Binder variants against a Fusobacterium glutaredoxin domain-containing protein

The target is a glutaredoxin domain-containing protein from Fusobacterium.

Target sequence: MIKVYGKENCSKCTSLKGILTNRNIEFEYIEDVKTLMIVASKARIMSAPVIEYNDTVYSMEAFLKVI

Starting binder sequence: SEEEVFRIIKEIKKAVRSGDDERAIRLLKRLIAVLREIGKPNLSQRVRRAVLELIVEVFDFYEKNGKASEEIEDLLAELFVLLQ

Computed backbone of the complex, before any changes:
Amino acid sequence: MIKVYGKENCSKCTSLKGILTNRNIEFEYIEDVKTLMIVASKARIMSAPVIEYNDTVYSMEAFLKVI
Amino acid sequence: SEEEVFRIIKEIKKAVRSGDDERAIRLLKRLIAVLREIGKPNLSQRVRRAVLELIVEVFDFYEKNGKASEEIEDLLAELFVLLQ
């Protein structure tokens, strides 16, 4: 299961949702800034969105390389 | 000024490590105010990196020693959003 952690007013979050939807890839979208911060900081990622996939947390750029 | 940012970050780390959560809260609020005064487009990469590292270090500390208060978590989230 792909989990996308995003926030309000996030153009990259909107772009990623569009990419996944257009490719018929199933995902869960979680929009909560505290949850995003916790997940991102534990993975030492300075950006949004972050994606949890196969027990690994990715930046958007890294995630697009593995799908 | 950016010099004040680095000074405040150092003081936050001291307050967190000594368990002085009230002081950490006051310093986090001051850091947010200074960063807002500088403005997001004017933040250097050096400042941005230092703030993210602060967020990581504070979370790492509280994960080992107990969960941070709700107010500290709220302030860290506000800092994180400022960097976006």

Every structure here, and every verdict on whether a swap strengthens, weakens or maintains binding, is computed rather than measured.

1. What does A77V do in helix 4 of the binder, where alanine rests against the target's M37? The predicted effect is neutral, so the starting binder remains the parent, the best design so far. Valine keeps M37 and also reaches the target's V33 and K34, which suggests there is spare room here but little reward for filling it.

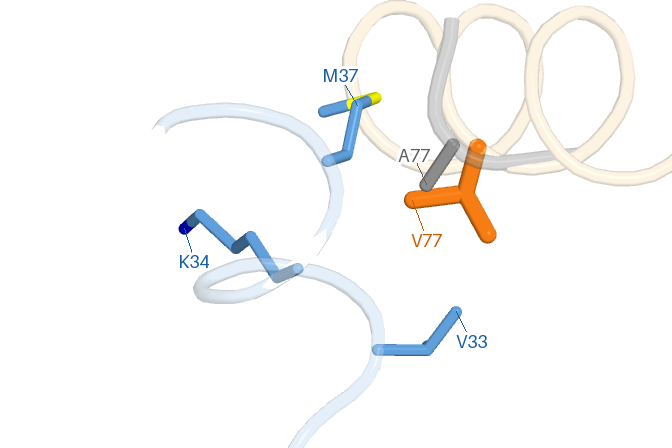
A77V is shown with the old side chain in gray, the new one in orange, and target residues V33, K34 and M37 in blue. Throughout, dashed lines are the polar contacts of just the one model drawn; the text counts only contacts that most of the models share.

2. What happens when E63W, E73W and A77Y come together? In the parent, E63 forms a salt bridge with target K42, E73 grazes target K34 and M37, and A77 touches M37. The predicted effect is strongly negative, and the swaps are dropped. The binder can no longer be placed reliably on the target. These large aromatic rings may crowd the interface, but no single swap can be blamed.

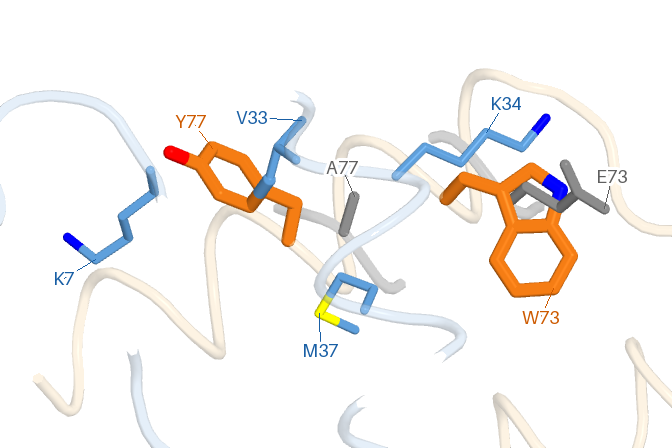
A77Y and E73W appear with target residues K7, V33, K34 and M37.

3. Does L43I matter, in a binder loop where leucine has no lasting contact with the target? Predicted binding is essentially unchanged, and the parent stays. Isoleucine makes no lasting contact either, so this is probably just an exchange of similar side chains outside the interface.

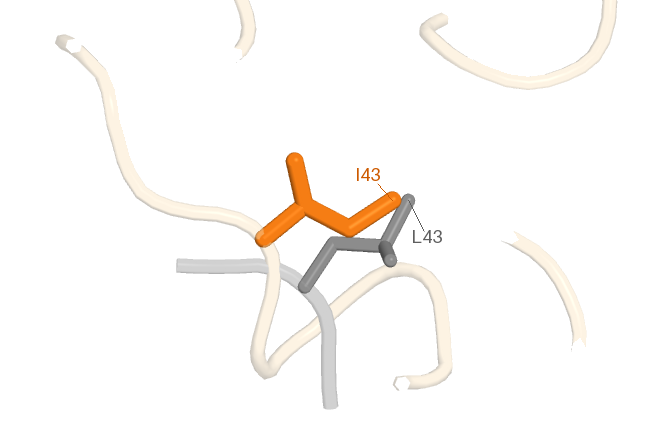
L43I is shown with no target residue near enough to draw.

4. How does F80L fare in helix 4, where the phenylalanine ring lies against the target's L36, M37 and A40? It has a large negative predicted effect, and F80 is kept. No dependable bound structure emerges. Leucine is also hydrophobic, so the likely inference is that this patch needs the size and flat shape of the ring as well.

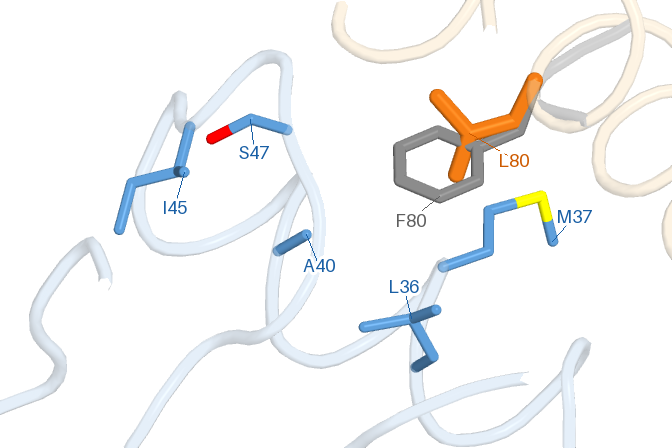
F80L is laid onto the parent's pose, beside target residues L36, M37, A40, I45 and S47.

5. What comes of combining D60T, A77L and V81M? The binder's D60 has no consistent partner, A77 touches target M37, and V81 only brushes target V33. The predicted effect is neutral, and none is carried forward. T60 remains unengaged, L77 meets V33 and M37, and M81 settles against V33. Meanwhile binder D74 loses its salt bridge to target K34 and binder L76 leaves M37, so gains and losses may cancel.

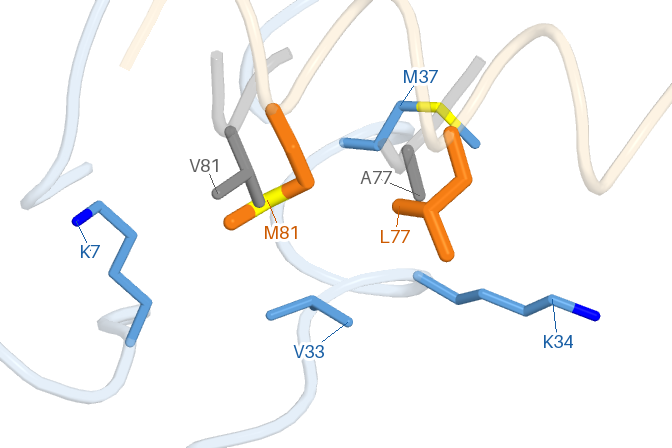
A77L and V81M are drawn with target residues K7, V33, K34 and M37.

6. What about V56L, D74S and F80H together? V56 sits against the target's S41 and R44, D74 pairs with its K34, and F80 covers its L36, M37 and A40. The predicted effect is sharply negative, so the parent stands. The model offers no trustworthy placement for this design. Given design 4, replacing F80 with a smaller, more polar ring is a plausible cause, though the other swaps may contribute.

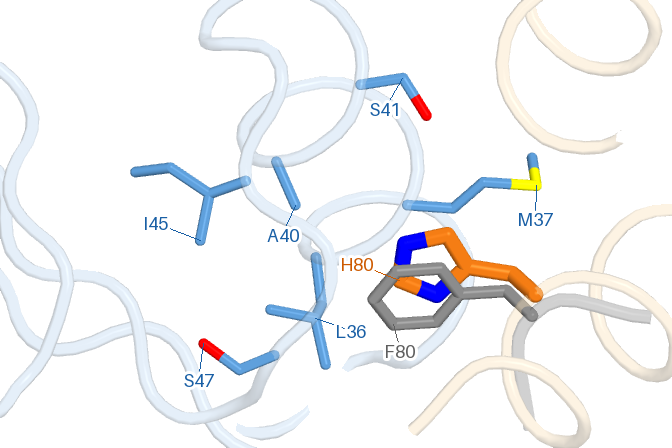
F80H is shown among target residues L36, M37, A40, S41, I45 and S47.

7. What does Q84D do at the binder's C-terminus? Glutamine touches the target's K7 and S47 and hydrogen bonds to the backbone of its M46 and A48. The prediction hardly moves, and Q84 stays. Aspartate keeps K7, S47 and the A48 bond, loses the M46 bond and forms a salt bridge with K7, apparently an even trade.

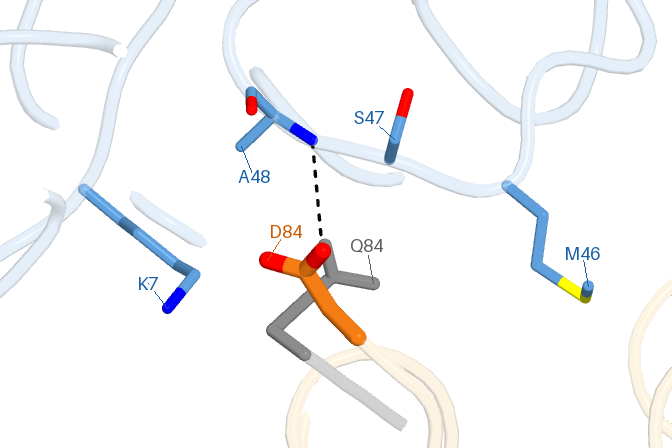
Q84D appears beside target residues K7, M46, S47 and A48.

8. How does L52F fare in helix 3, where leucine contacts the target's M46? The predicted effect is positive, and this design becomes the parent. Phenylalanine spreads across the target's S41, R44, I45 and M46, where a helix gives way to a loop. The broader coverage probably outweighs the loss of the salt bridge between binder E63 and target K42.

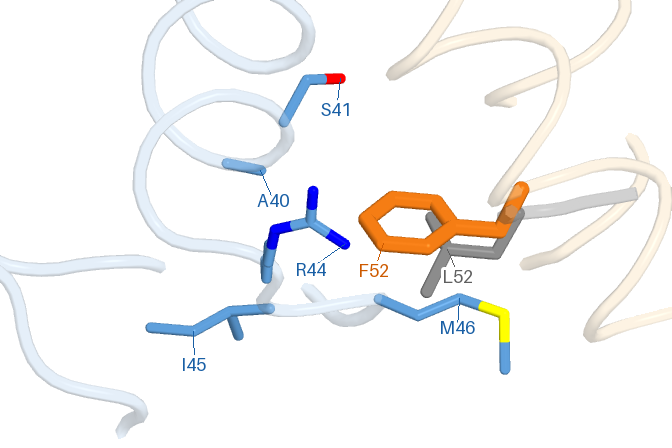
L52F is drawn with target residues A40, S41, R44, I45 and M46.

9. Does E70D matter in helix 4, where glutamate only skims the target's K34? Its predicted effect is neutral, and the parent keeps E70. Aspartate has the same charge and the same marginal contact, so the target presumably sees little difference.

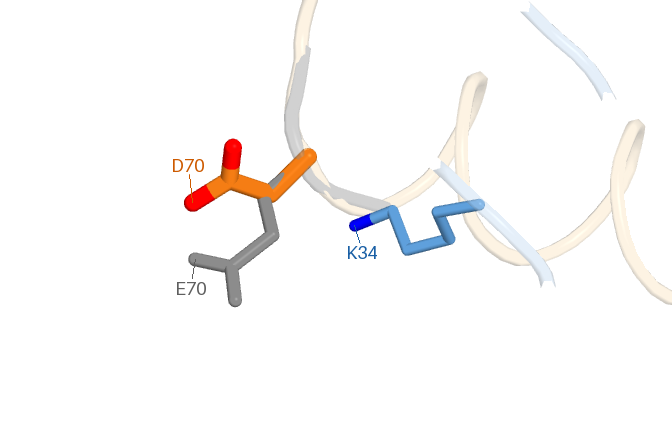
E70D is shown with target residue K34.

10. What follows from Q84Y? In this parent, glutamine touches the target's K7 and S47 and hydrogen bonds to the backbone of its A48. Predicted binding holds level, and the swap is set aside. Tyrosine lies against target M46 and S47 and makes a backbone hydrogen bond with K7. Binder R49 gains target M46 and binder F52 gains target A40, but binder D74 loses packing with target K34, and binder K40 comes near the like-charged K7. These shifts seem to balance.

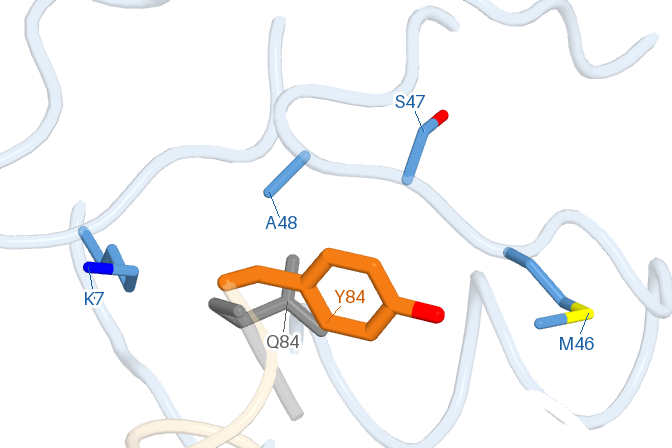
Q84Y appears with target residues K7, M46, S47 and A48.

11. What happens with A77R, which replaces the alanine beside target M37 with a long, charged side chain? The predicted effect is negative, so alanine stays. Arginine reaches the target's V33, K34 and M37. Binder D60 gains a salt bridge with target R44, while packing is lost between binder D74 and K34 and between binder Q84 and target S47. Since valine is tolerated among the same neighbors, arginine's length or its positive charge near K34 is the likely trouble.

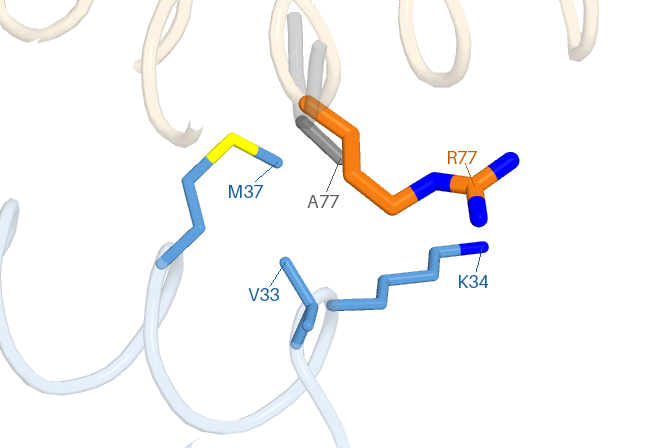
A77R is drawn beside target residues V33, K34 and M37.

12. What does F59L do in helix 3, where phenylalanine leans on the target's M37 and I38? The predicted effect is strongly positive, and L59 joins F52 in the new parent. Leucine touches the same residues, and the salt bridge from binder E63 to target K42 returns. The contacts alone do not explain so large a gain; perhaps a slimmer side chain lets the helix seat more comfortably.

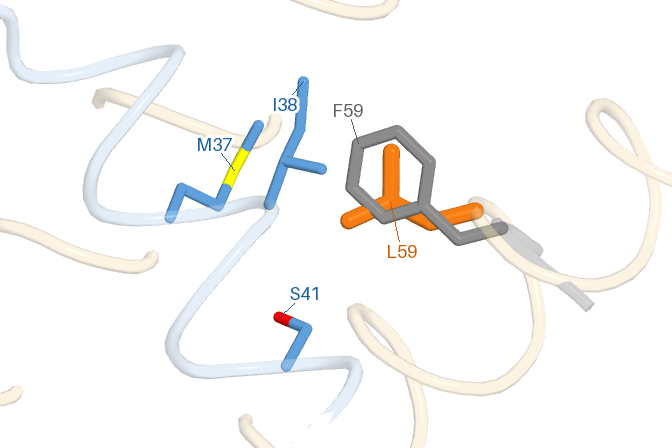
F59L is shown with target residues M37, I38 and S41.

13. How does the binder respond to F80V, at the ring covering target L36, M37 and A40? A strongly negative predicted effect leaves the parent in place. Valine touches target V33 and M37 but misses L36 and A40, and binder L83 loses target M46. The short, branched side chain appears unable to span the patch.

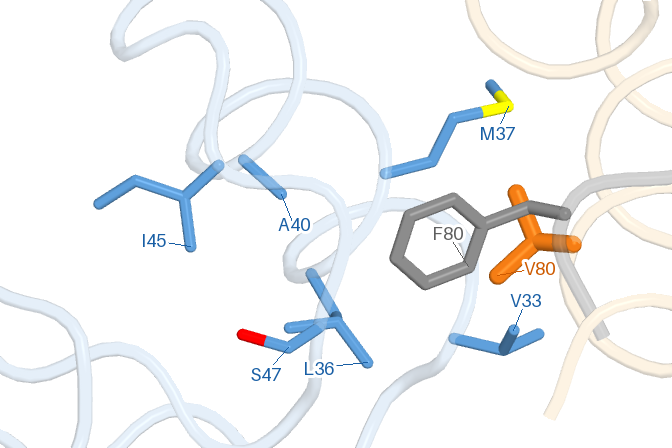
F80V appears among target residues V33, L36, M37, A40, I45 and S47.

14. What comes of E53N, A68I and L83I together? E53 in helix 3 forms a salt bridge with target R44, A68 in a loop has no regular target contact, and L83 in helix 4 touches target M46. The predicted effect is positive, and all three pass into the new parent. Neither N53 nor I68 holds a target contact, while I83 stays on M46. Binder R49 also reaches M46 and binder E73 forms a salt bridge with target K34, though binder Q84 leaves target S47. A subtle repositioning may be responsible, but no swap can be credited alone.

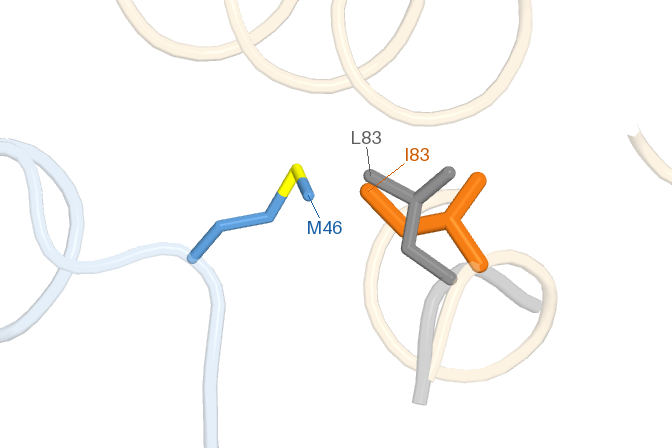
L83I is drawn next to target residue M46.

15. What about F80W, which puts a larger ring where phenylalanine meets target L36, M37 and A40? Here the predicted effect is negative, and F80 remains. Tryptophan keeps L36 and M37 but trades A40 for the target's S47 and A48, while binder R48 loses target M46. It seems to preserve part of the aromatic packing while fitting the patch less well.

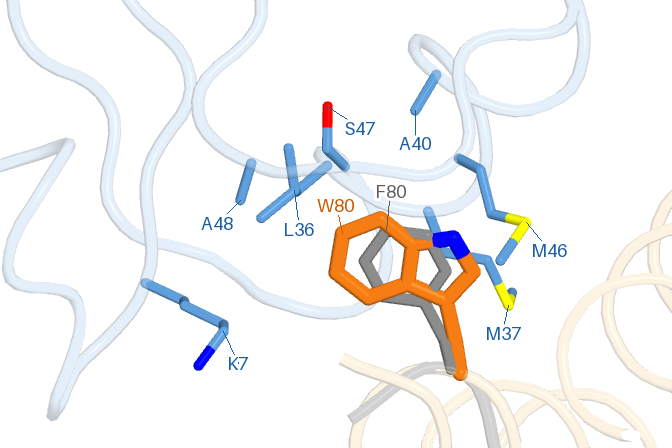
F80W is shown with target residues K7, L36, M37, A40, M46, S47 and A48.

16. How does A77W fare, at the alanine that touches target M37? The predicted effect is large and negative, and the swap is discarded. Tryptophan contacts the target's V33, K34 and M37, but binder E73 and D74 both lose their packing against K34, and E73 loses its salt bridge too. Together with the arginine result, this suggests that very large side chains here push K34 away from its acidic partners.

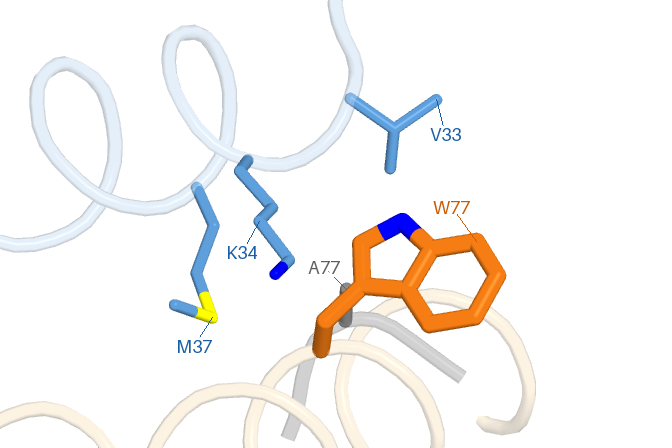
A77W appears beside target residues V33, K34 and M37.

17. What does L59M do, given that leucine in this parent rests on target M37? The predicted effect is neutral, so L59 stays. Methionine keeps the M37 contact. Elsewhere the binder's D60 forms a salt bridge with target R44, its A77 reaches target K34 and its F80 reaches target M46, while its R48 and D74 lose packing with M46 and K34 respectively. A nonaromatic hydrophobic side chain of about this size seems to suit the position.

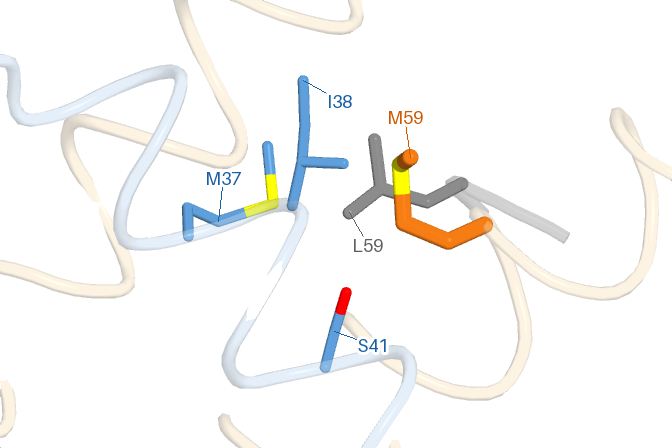
L59M is drawn with target residues M37, I38 and S41.

18. What happens with F80Q, which puts an amide in place of the ring on target L36, M37 and A40? The predicted effect is strongly negative, and the parent is retained. Glutamine keeps only M37, which binder L59 no longer touches. The binder's E70 replaces its E73 in a salt bridge with target K34, and binder A77 reaches target V33. A polar, flexible side chain is probably a poor cover for this hydrophobic patch.

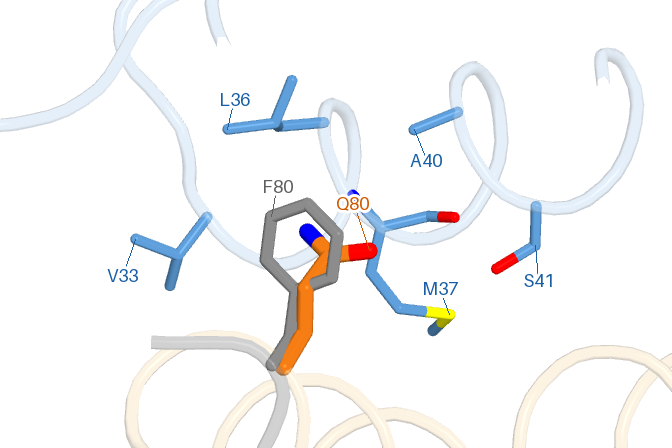
F80Q is shown among target residues V33, L36, M37, A40 and S41.

The best design overall is design 14, which carries L52F, E53N, F59L, A68I and L83I. Relative to the start, their combined predicted effect is strongly positive, and the interface is modelled with confidence.

Final binder sequence: SEEEVFRIIKEIKKAVRSGDDERAIRLLKRLIAVLREIGKPNLSQRVRRAVFNLIVEVLDFYEKNGKISEEIEDLLAELFVLIQ

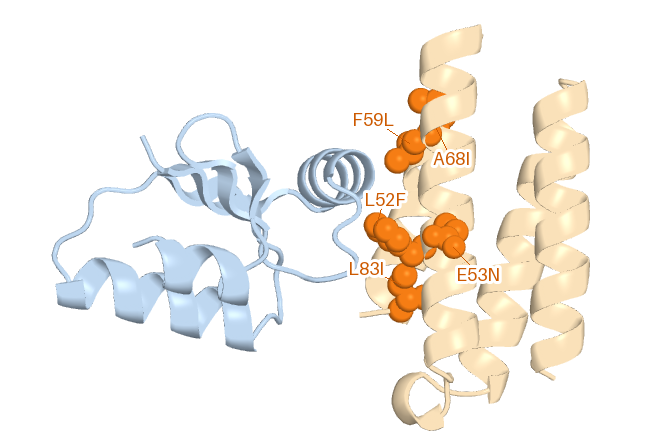
The whole final complex is shown with the target in pale blue, the binder in pale orange, and side chains that differ from the start as orange spheres.

What, then, does this target want from a binder? The predictions favor a hydrophobic face on helices 3 and 4, fitted around the target's M37 and M46. Binder I55, L59, L76, A77 and F80 surround M37, binder R48, R49, F52 and I83 meet M46, and binder V56 lies against target S41 and R44. Phenylalanine is preferred at binder position 80 over every alternative tried, and over leucine at 52. At 59 the preference reverses, with leucine favored and methionine about as good. Position 77 suits alanine or a modest aliphatic side chain.

Around that face, the favored design pairs its acidic E73 and D74 with target K34, and its Q84 hydrogen bonds to the target backbone at M46 and A48, although aspartate and tyrosine are tolerated at 84 in earlier parents. The predictions argue against smaller, polar or bulkier replacements for binder F80, against phenylalanine at 59, and against arginine or a large aromatic at 77, where touching more of the target brings no predicted gain.